# Side-chain changes in a minibinder against a Neisseria shayeganii DUF3019 protein

The site on the DUF3019 domain-containing protein from Neisseria shayeganii poses a mixed chemical problem. Its strands expose methionines and other nonpolar side chains, while the adjoining loops carry asparagine, threonine and serine. A binder has to cover the oily surface without leaving polar groups buried and unpaired.

Target sequence: MNRQAVLSTVLLCCTTPLAHALDERDQGEYVVLNTEERPTAMQMRFFLSGAQWMMDGRQAPQAWRPVCRAEGPCRLIDADENDILAWKAVLPWHWQPLAFSCIKNQSMAFCRVTHSQDPNRRAYWMFALLNQPAQAIPLNRLR

Starting design, a helical minibinder of 67 residues: MKFSEDEFYEYLIEYLIFPGSDLLEELAKKEMSPEDKKLLRKVFSRFLPEEAVDSKLEFWEEFRKKQ

Predicted structure:
Amino acid sequence: MNRQAVLSTVLLCCTTPLAHALDERDQGEYVVLNTEERPTAMQMRFFLSGAQWMMDGRQAPQAWRPVCRAEGPCRLIDADENDILAWKAVLPWHWQPLAFSCIKNQSMAFCRVTHSQDPNRRAYWMFALLNQPAQAIPLNRLR
Amino acid sequence: MKFSEDEFYEYLIEYLIFPGSDLLEELAKKEMSPEDKKLLRKVFSRFLPEEAVDSKLEFWEEFRKKQ
Repeated sequence: MNRQAVLSTVLLCCTTPLAHALDERDQGEYVVLNTEERPTAMQMRFFLSGAQWMMDGRQAPQAWRPVCRAEGPCRLIDADENDILAWKAVLPWHWQPLAFSCIKNQSMAFCRVTHSQDPNRRAYWMFALLNQPAQAIPLNRLR
Repeated sequence: MKFSEDEFYEYLIEYLIFPGSDLLEELAKKEMSPEDKKLLRKVFSRFLPEEAVDSKLEFWEEFRKKQ
């Protein structure tokens, strides 16, 4: 194996495709699950306004309240690869090779998980960022 | 016990979703037994540093005394 072939192989491994960013298909309503993975009353609604992710929250069945918008302390931004690697590490081993794409603020992250062979199969996690390490919180999509 | 683990978990999630919310102050207004406080510490310490939980409980107790 010559040096050129080895370098090309290493470069290809380092350029493995990143997870597809969160998009309009990830807009929706989500219920927070408890430690026994049963639904709580706590729900979130994520939606796009232009390129900006927004969040509403509620304790069902109360009305949705605006929480995170384009301005303010909980503005949602894209998480970087280092953030995602750190958060994945707290999950069981079978989640670790899956593709994650996330948005975050100072206190929490919202992540979509996809299987590379079936991108229409989507799962969702929240991460609490109030301590180190982050704490994983499972979500179910309602609609 | 007056509170369940699930109820304290929902309060924590409420705090996480609604940062800076007065919703945790509603918890502080409620009478909590020593057993309730122990359970709150168990749940909250999974997500917050223990010194932050201690500070919150101390603040809430002082707040309730002023009711």

All structures and effects on binding are computed, not measured. Each mutant is built from, and compared with, the best design so far, called the reference.

## 1. L16Y and L48H

Binder Leu16, in helix 1, lies against target Ser107, Met108, Met126, Ala128 and Leu130, and binder Leu48, in a loop, also meets Leu130. Think of L16Y with L48H as a large downgrade to predicted binding.

The mutant cannot be placed reliably on the target. Tyrosine may be too bulky for this patch, or histidine too polar a neighbour for Leu130.

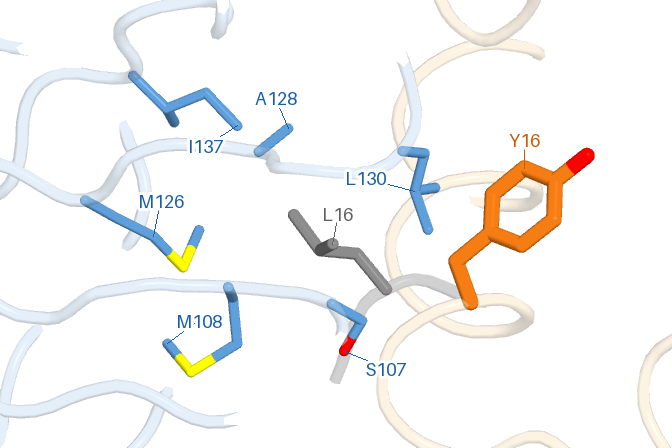
L16Y overlaid on the reference pose near target Met108, Met126 and Ala128, with the old side chain gray, the new one orange and target residues blue. Only one of the repeated predictions is pictured each time, with dashes for its possible hydrogen bonds; a bond that most other predictions lack is treated as absent in the text.

## 2. Y9R and L23P

Binder Tyr9, in helix 1, hydrogen-bonds to the backbone of target Leu33 and touches Asn34 and Thr40, while binder loop residue Leu23 has no steady target contact. On this prediction, Y9R with L23P would make binding stronger, and the mutant becomes the reference.

Arg9 keeps the backbone bond and lies against target Asn34 and Thr35. Binder Asp6 gains hydrogen bonds to Thr35, although Leu16 loses target Met108 and Met126. Better polar pairing along this loop may explain the gain, but neither change is tested alone.

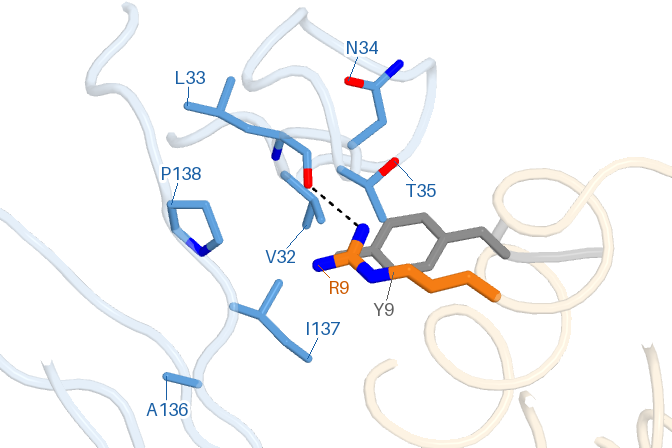
Y9R beside target Leu33, Asn34 and Thr35.

## 3. I13L, E14D and Y15M

In binder helix 1, Ile13 contacts target Val32, Met42 and Ile137, Glu14 contacts Met42, and Tyr15 covers target Leu130. If the binder undergoes I13L, E14D and Y15M, its complex with the target is expected to form less readily.

Leu13 loses Met42, Asp14 retains it, and Met15 only grazes Leu130. Thinner nonpolar coverage is the likely cost.

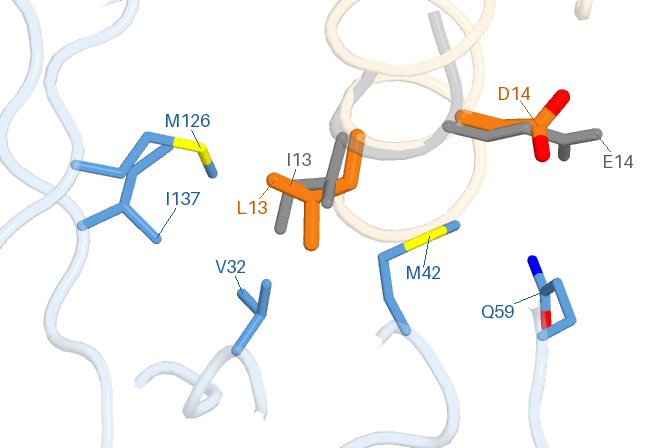
I13L and E14D near target Val32, Met42 and Ile137.

## 4. R9D, E10M and L16Y

Binder Arg9 bonds to the target's Leu33 backbone, Glu10 brushes target Thr40, and Leu16 rests on target Ser107, Ala128 and Leu130. Predicted affinity for the R9D, E10M, L16Y mutant goes down sharply.

No dependable bound arrangement emerges. Aspartate lacks arginine's reach and hydrogen-bond donors, and tyrosine at position 16 is again suspect, but their effects cannot be separated.

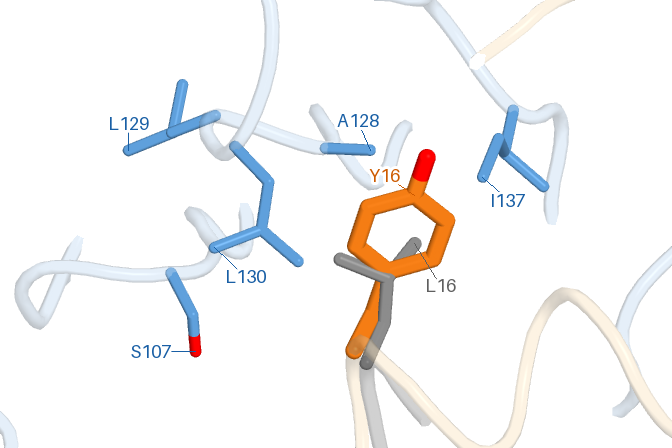
L16Y near target Ser107, Ala128 and Leu130.

## 5. R46K

Binder Arg46, in helix 3, lies against target Gln135 and makes a backbone hydrogen bond with Asn131. Think of R46K as a roughly neutral change for predicted binding; it is not carried forward.

Lys46 keeps the Gln135 contact without the bond, which suggests that another long, positive side chain serves about equally well.

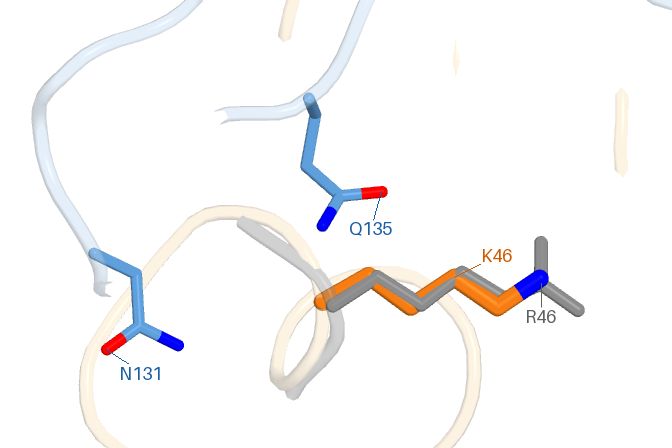
R46K beside target Asn131 and Gln135.

## 6. E14D and R46S

These changes shorten binder Glu14, which touches target Met42, and Arg46, which meets target Asn131 and Gln135. On this prediction, E14D with R46S would make binding much weaker.

Asp14 still touches Met42. Ser46 stays against Gln135 and bonds with it in place of Asn131, and binder Pro49 also loses Asn131. A looser hold on that target loop may contribute, although these modest shifts do not fully explain so large a drop.

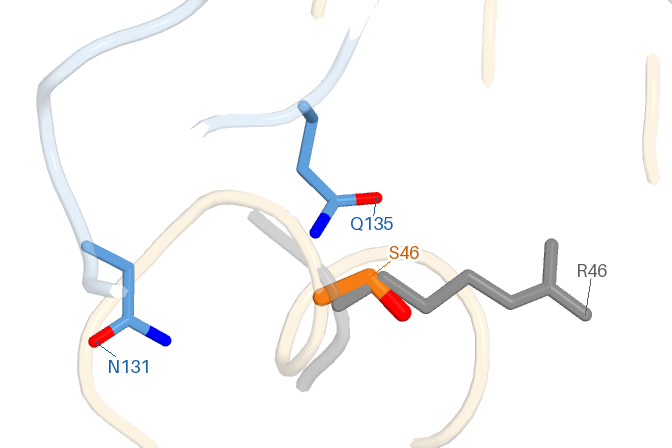
R46S beside target Asn131 and Gln135.

## 7. E10R, E14Y and P49F

Binder Glu10 grazes target Thr40, Glu14 rests on target Met42, and loop residue Pro49 meets target Asn131. With E10R, E14Y and P49F, the complex is predicted to form far less readily.

Arg10 and Tyr14 both touch Met42, Tyr14 hydrogen-bonds to target Arg65, and Phe49 keeps Asn131. Elsewhere, binder Phe18 loses Met42, Ser45 loses its backbone bond with Asn131, and Arg46 leaves target Gln135. The new side chains may win local contacts at their neighbours' expense.

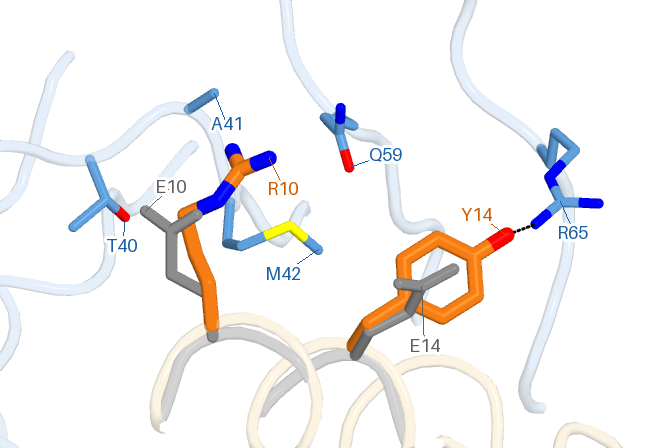
E14Y and E10R near target Thr40, Met42 and Arg65.

## 8. P19Y, A52K and K56L

Binder loop residue Pro19 lightly touches target Val67 and Cys74, while Ala52 and Lys56, in binder helix 4, make no lasting target contact. Predicted affinity for the P19Y, A52K, K56L mutant falls steeply.

Its position on the target is uncertain. Losing proline may loosen the loop after helix 1, although the helix 4 changes could also disturb the fold.

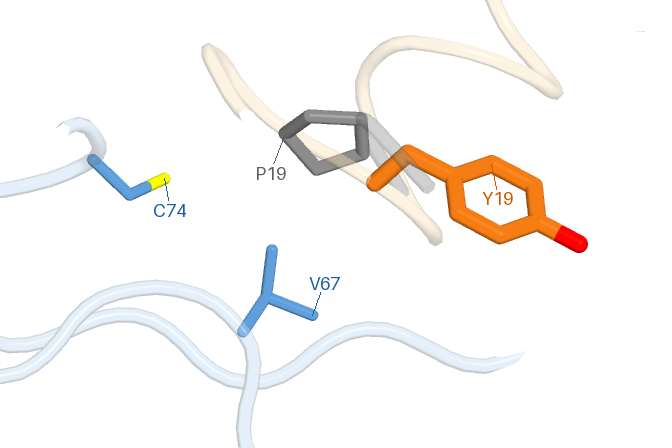
P19Y near target Val67 and Cys74.

## 9. E14Y, L16I and P49K

Binder Glu14 contacts target Met42, Leu16 contacts target Ser107, Ala128 and Leu130, and Pro49 contacts target Asn131. Think of E14Y, L16I and P49K as an upgrade to predicted binding; all three enter the reference.

Tyr14 keeps Met42 and hydrogen-bonds to target Arg65. Ile16 trades Leu130 for target Met108 and Met126 and adds a backbone bond with Ser107, while Lys49 only skims the target. Isoleucine plausibly fits the methionine patch better. E14Y also occurs in mutant 7, so it does not secure a gain regardless of its partners.

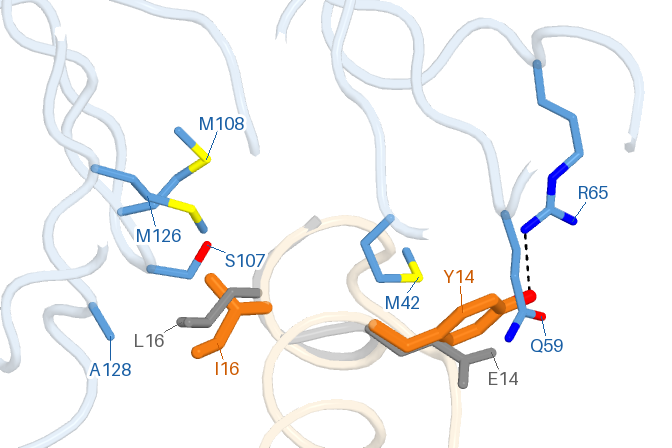
L16I and E14Y with target Met42, Arg65, Ser107, Met108 and Met126.

## 10. Y11K, S45G and R46K

Binder Tyr11, in helix 1, has no steady target partner. In binder helix 3, Ser45 makes a backbone bond with target Asn131 and Arg46 touches target Gln135. On this prediction, Y11K, S45G and R46K would make binding weaker.

Both helix 3 contacts persist, but binder Phe18 loses target Met42 and Pro19 loses target Cys74. Since R46K alone is about neutral in mutant 5, the cause may be a helix loosened by glycine or the loss of internal support from Tyr11.

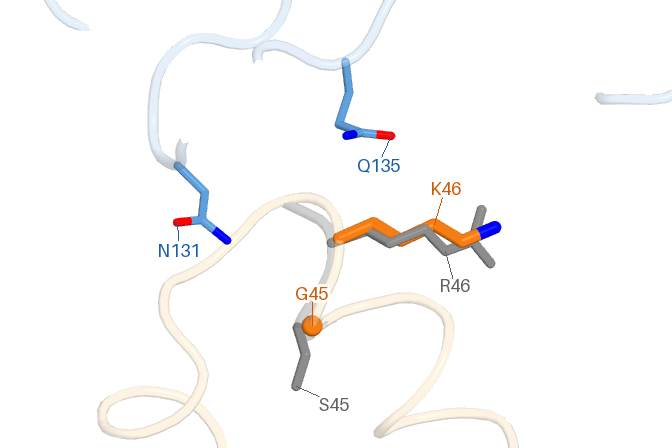
R46K and S45G beside target Asn131 and Gln135.

## 11. L40F

Binder Leu40 sits in helix 3 and makes no steady contact with the target. If the binder undergoes L40F, the complex is expected to form more readily, and the change joins the reference.

Phe40 also stays off the target. Binder Glu5 now reaches target Thr35, and Ile17 exchanges target Met42 for Met126. The effect appears indirect, perhaps because the larger ring adjusts how the binder's helices sit together.

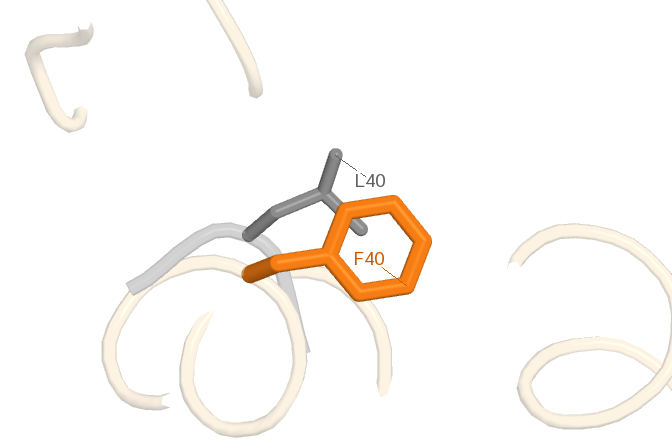
L40F in the binder, with no target residue near enough to draw.

## 12. I16V

Binder Ile16 lies against target Ser107, Met108, Met126 and Ala128, with a backbone bond to Ser107. Predicted affinity for the I16V mutant goes down.

Val16 keeps the same partners, while binder Glu5 loses target Thr35. Valine is one carbon smaller and probably fills the patch less completely.

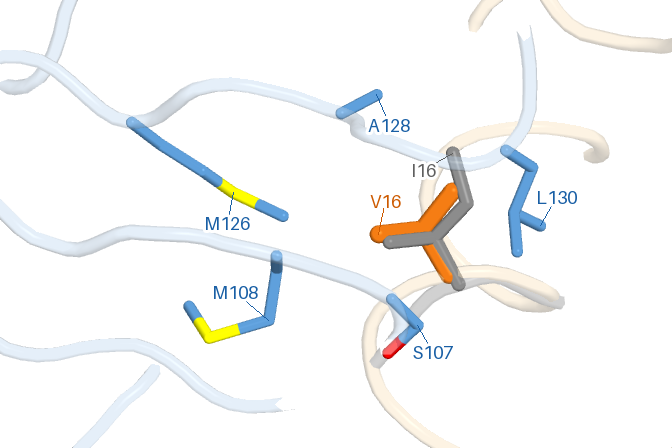
I16V among target Ser107, Met108, Met126 and Ala128.

## 13. E10D and Y14E

Binder Glu10 and Tyr14 both rest on target Met42, and Tyr14 bonds to target Arg65. Think of E10D with Y14E as a downgrade to modelled binding.

Asp10 merely brushes target Thr40, and Glu14 keeps Met42 but bonds to target Gln59 instead of Arg65. Binder Ile13 loses Met42 as Ile17 regains it. The smaller acidic side chains probably cover this methionine less well.

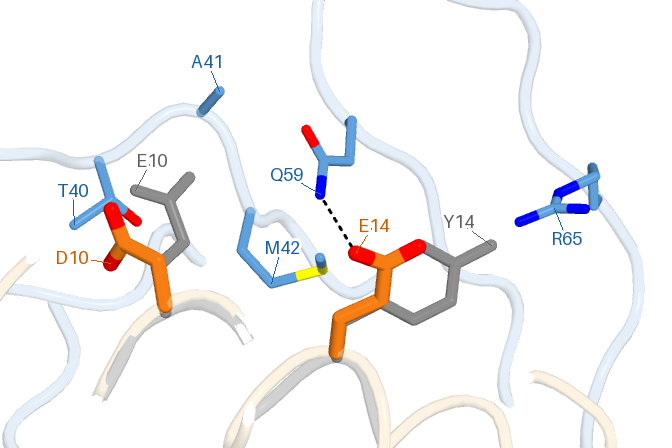
Y14E and E10D near target Thr40, Met42, Gln59 and Arg65.

## 14. I13V and F18E

Binder Ile13 touches target Val32, Met42 and Ile137, and loop residue Phe18 spans target Met42, Gly57, Arg58, Arg65 and Val67. On this prediction, I13V with F18E would make binding far weaker.

The modelled complex is too uncertain to assign contacts. Despite the nearby arginines, a carboxylate probably cannot replace a ring lying on nonpolar atoms, and the shorter Val13 may add to the loss.

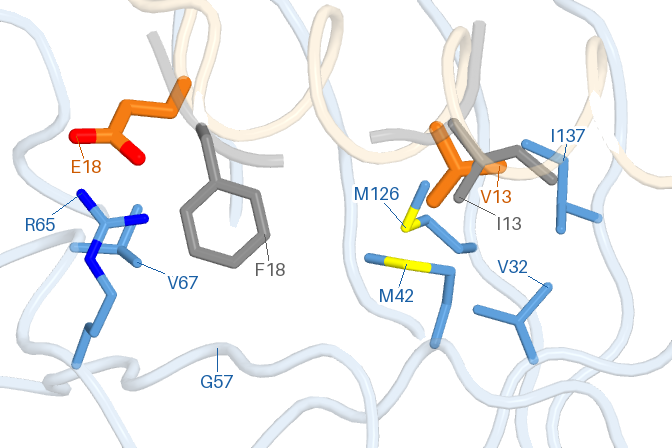
F18E and I13V near target Val32, Met42, Arg65 and Val67.

## 15. E10M, F18I and S45H

Binder Glu10 touches target Met42, Phe18 covers the target surface around Gly57 and Val67, and Ser45 has a backbone bond with target Asn131. With E10M, F18I and S45H, the complex is predicted to form much less readily.

No reliable placement is found. Isoleucine is nonpolar but lacks phenylalanine's flat face, so shape may matter at position 18, though either accompanying change could be responsible.

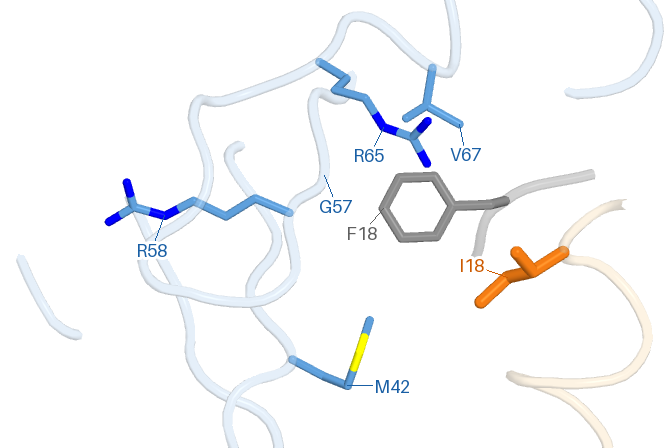
F18I overlaid on the reference pose near target Met42, Gly57, Arg65 and Val67.

## 16. R9H, Y14I and F18H

Binder Arg9 bonds to the target's Leu33 backbone, Tyr14 bonds to target Arg65, and both Tyr14 and Phe18 contact target Met42. Predicted affinity for the R9H, Y14I, F18H mutant drops greatly.

The bound geometry is unresolved. Ile14 has no hydroxyl to offer Arg65, and histidine is shorter than arginine and more polar than phenylalanine, so several interactions may fail together.

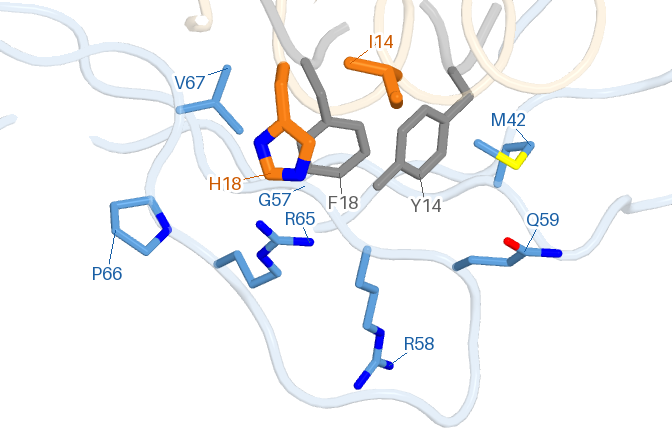
F18H and Y14I near target Met42, Gly57, Arg65 and Val67.

## 17. D6F and R9S

In binder helix 1, Asp6 hydrogen-bonds to the side chain and backbone of target Thr35, and Arg9 to the backbone of target Leu33. Think of D6F with R9S as a major downgrade to computed binding.

The mutant has no well-defined position on the target. Phenylalanine cannot make aspartate's bonds and serine probably cannot reach as far as arginine, which would leave this polar edge unpaired.

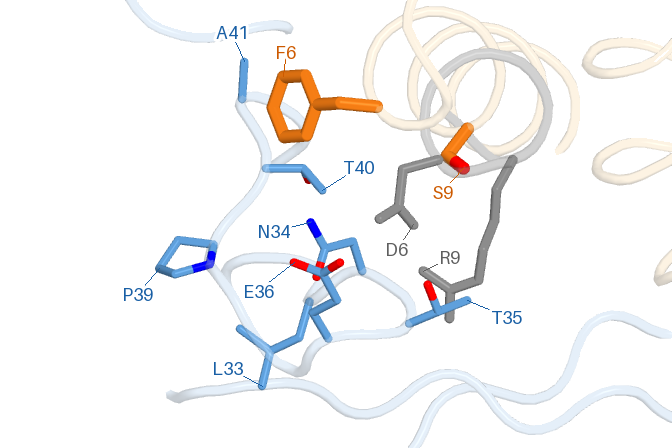
D6F and R9S beside target Leu33, Asn34 and Thr35.

## 18. F18V and K49S

Binder Phe18 contacts target Met42, Gly57, Arg58, Arg65 and Val67, while Lys49 grazes target Leu130 and Asn131. On this prediction, F18V with K49S would make binding weaker.

Val18 no longer reaches Met42 or Val67, Ser49 only brushes Asn131, and binder Ile16 gives up target Ser107 for Leu130. The smaller side chain at position 18 is the likelier cause, since Lys49 makes so little contact.

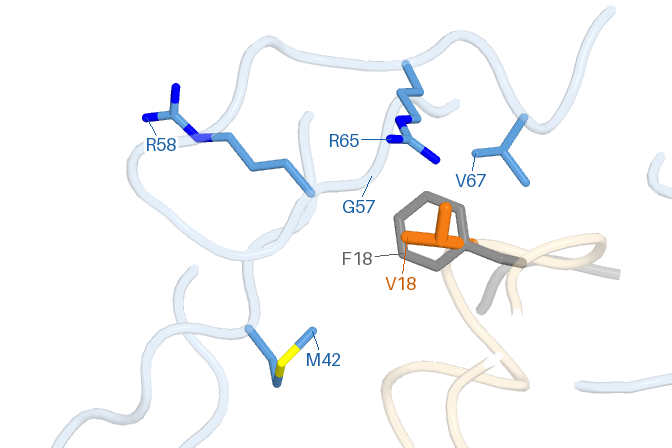
F18V near target Met42, Gly57, Arg58, Arg65 and Val67.

## The resulting design and the preferences of the site

The best design overall is mutant 11, which carries Y9R, E14Y, L16I, L23P, L40F and P49K. Its predicted binding is far better than that of the starting design, and its interface is modelled with confidence.

Final sequence: MKFSEDEFREYLIYYIIFPGSDPLEELAKKEMSPEDKKLFRKVFSRFLKEEAVDSKLEFWEEFRKKQ

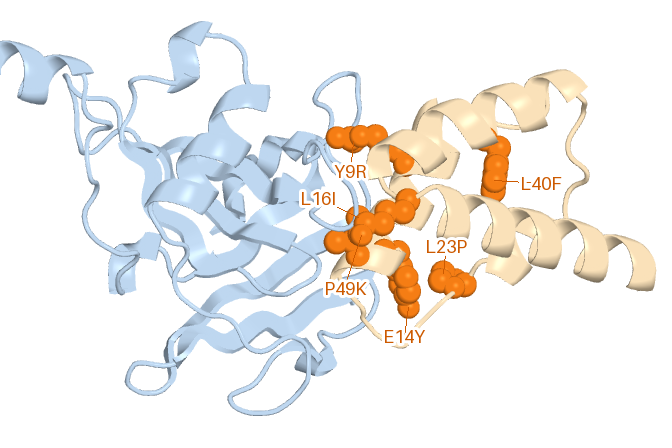
The whole final complex, with the target pale blue, the binder pale orange and side chains that differ from the start as orange spheres.

The predictions favor a closely fitted nonpolar centre on binder helix 1 and the following loop. Ile13 covers target Val32, Met42 and Ile137, and Ile17 meets target Met44 and Met126. At position 16, isoleucine suits the patch around target Met108 and Met126 better than valine does. Position 18 appears to need a broad nonpolar ring that reaches both target Met42 and Val67.

Around this centre they favor side chains able to hydrogen-bond: Asp6 to target Thr35, the long donor Arg9 to the target's Leu33 backbone, and Tyr14 to target Arg65. Binder residues 45 to 48 hold the target's Leu130, Asn131 and Gln135 through backbone bonds and packing, with arginine or lysine acceptable at position 46. Phenylalanine at binder position 40 helps without steady target contact.

The predictions disfavor tyrosine at binder position 16, smaller or polar residues at 18, aspartate at 14, and removal of the hydrogen-bonding reach at 6 and 9. These warnings rest on mutants with several changes, so they are less certain than the single-change evidence for Ile16 and Phe40.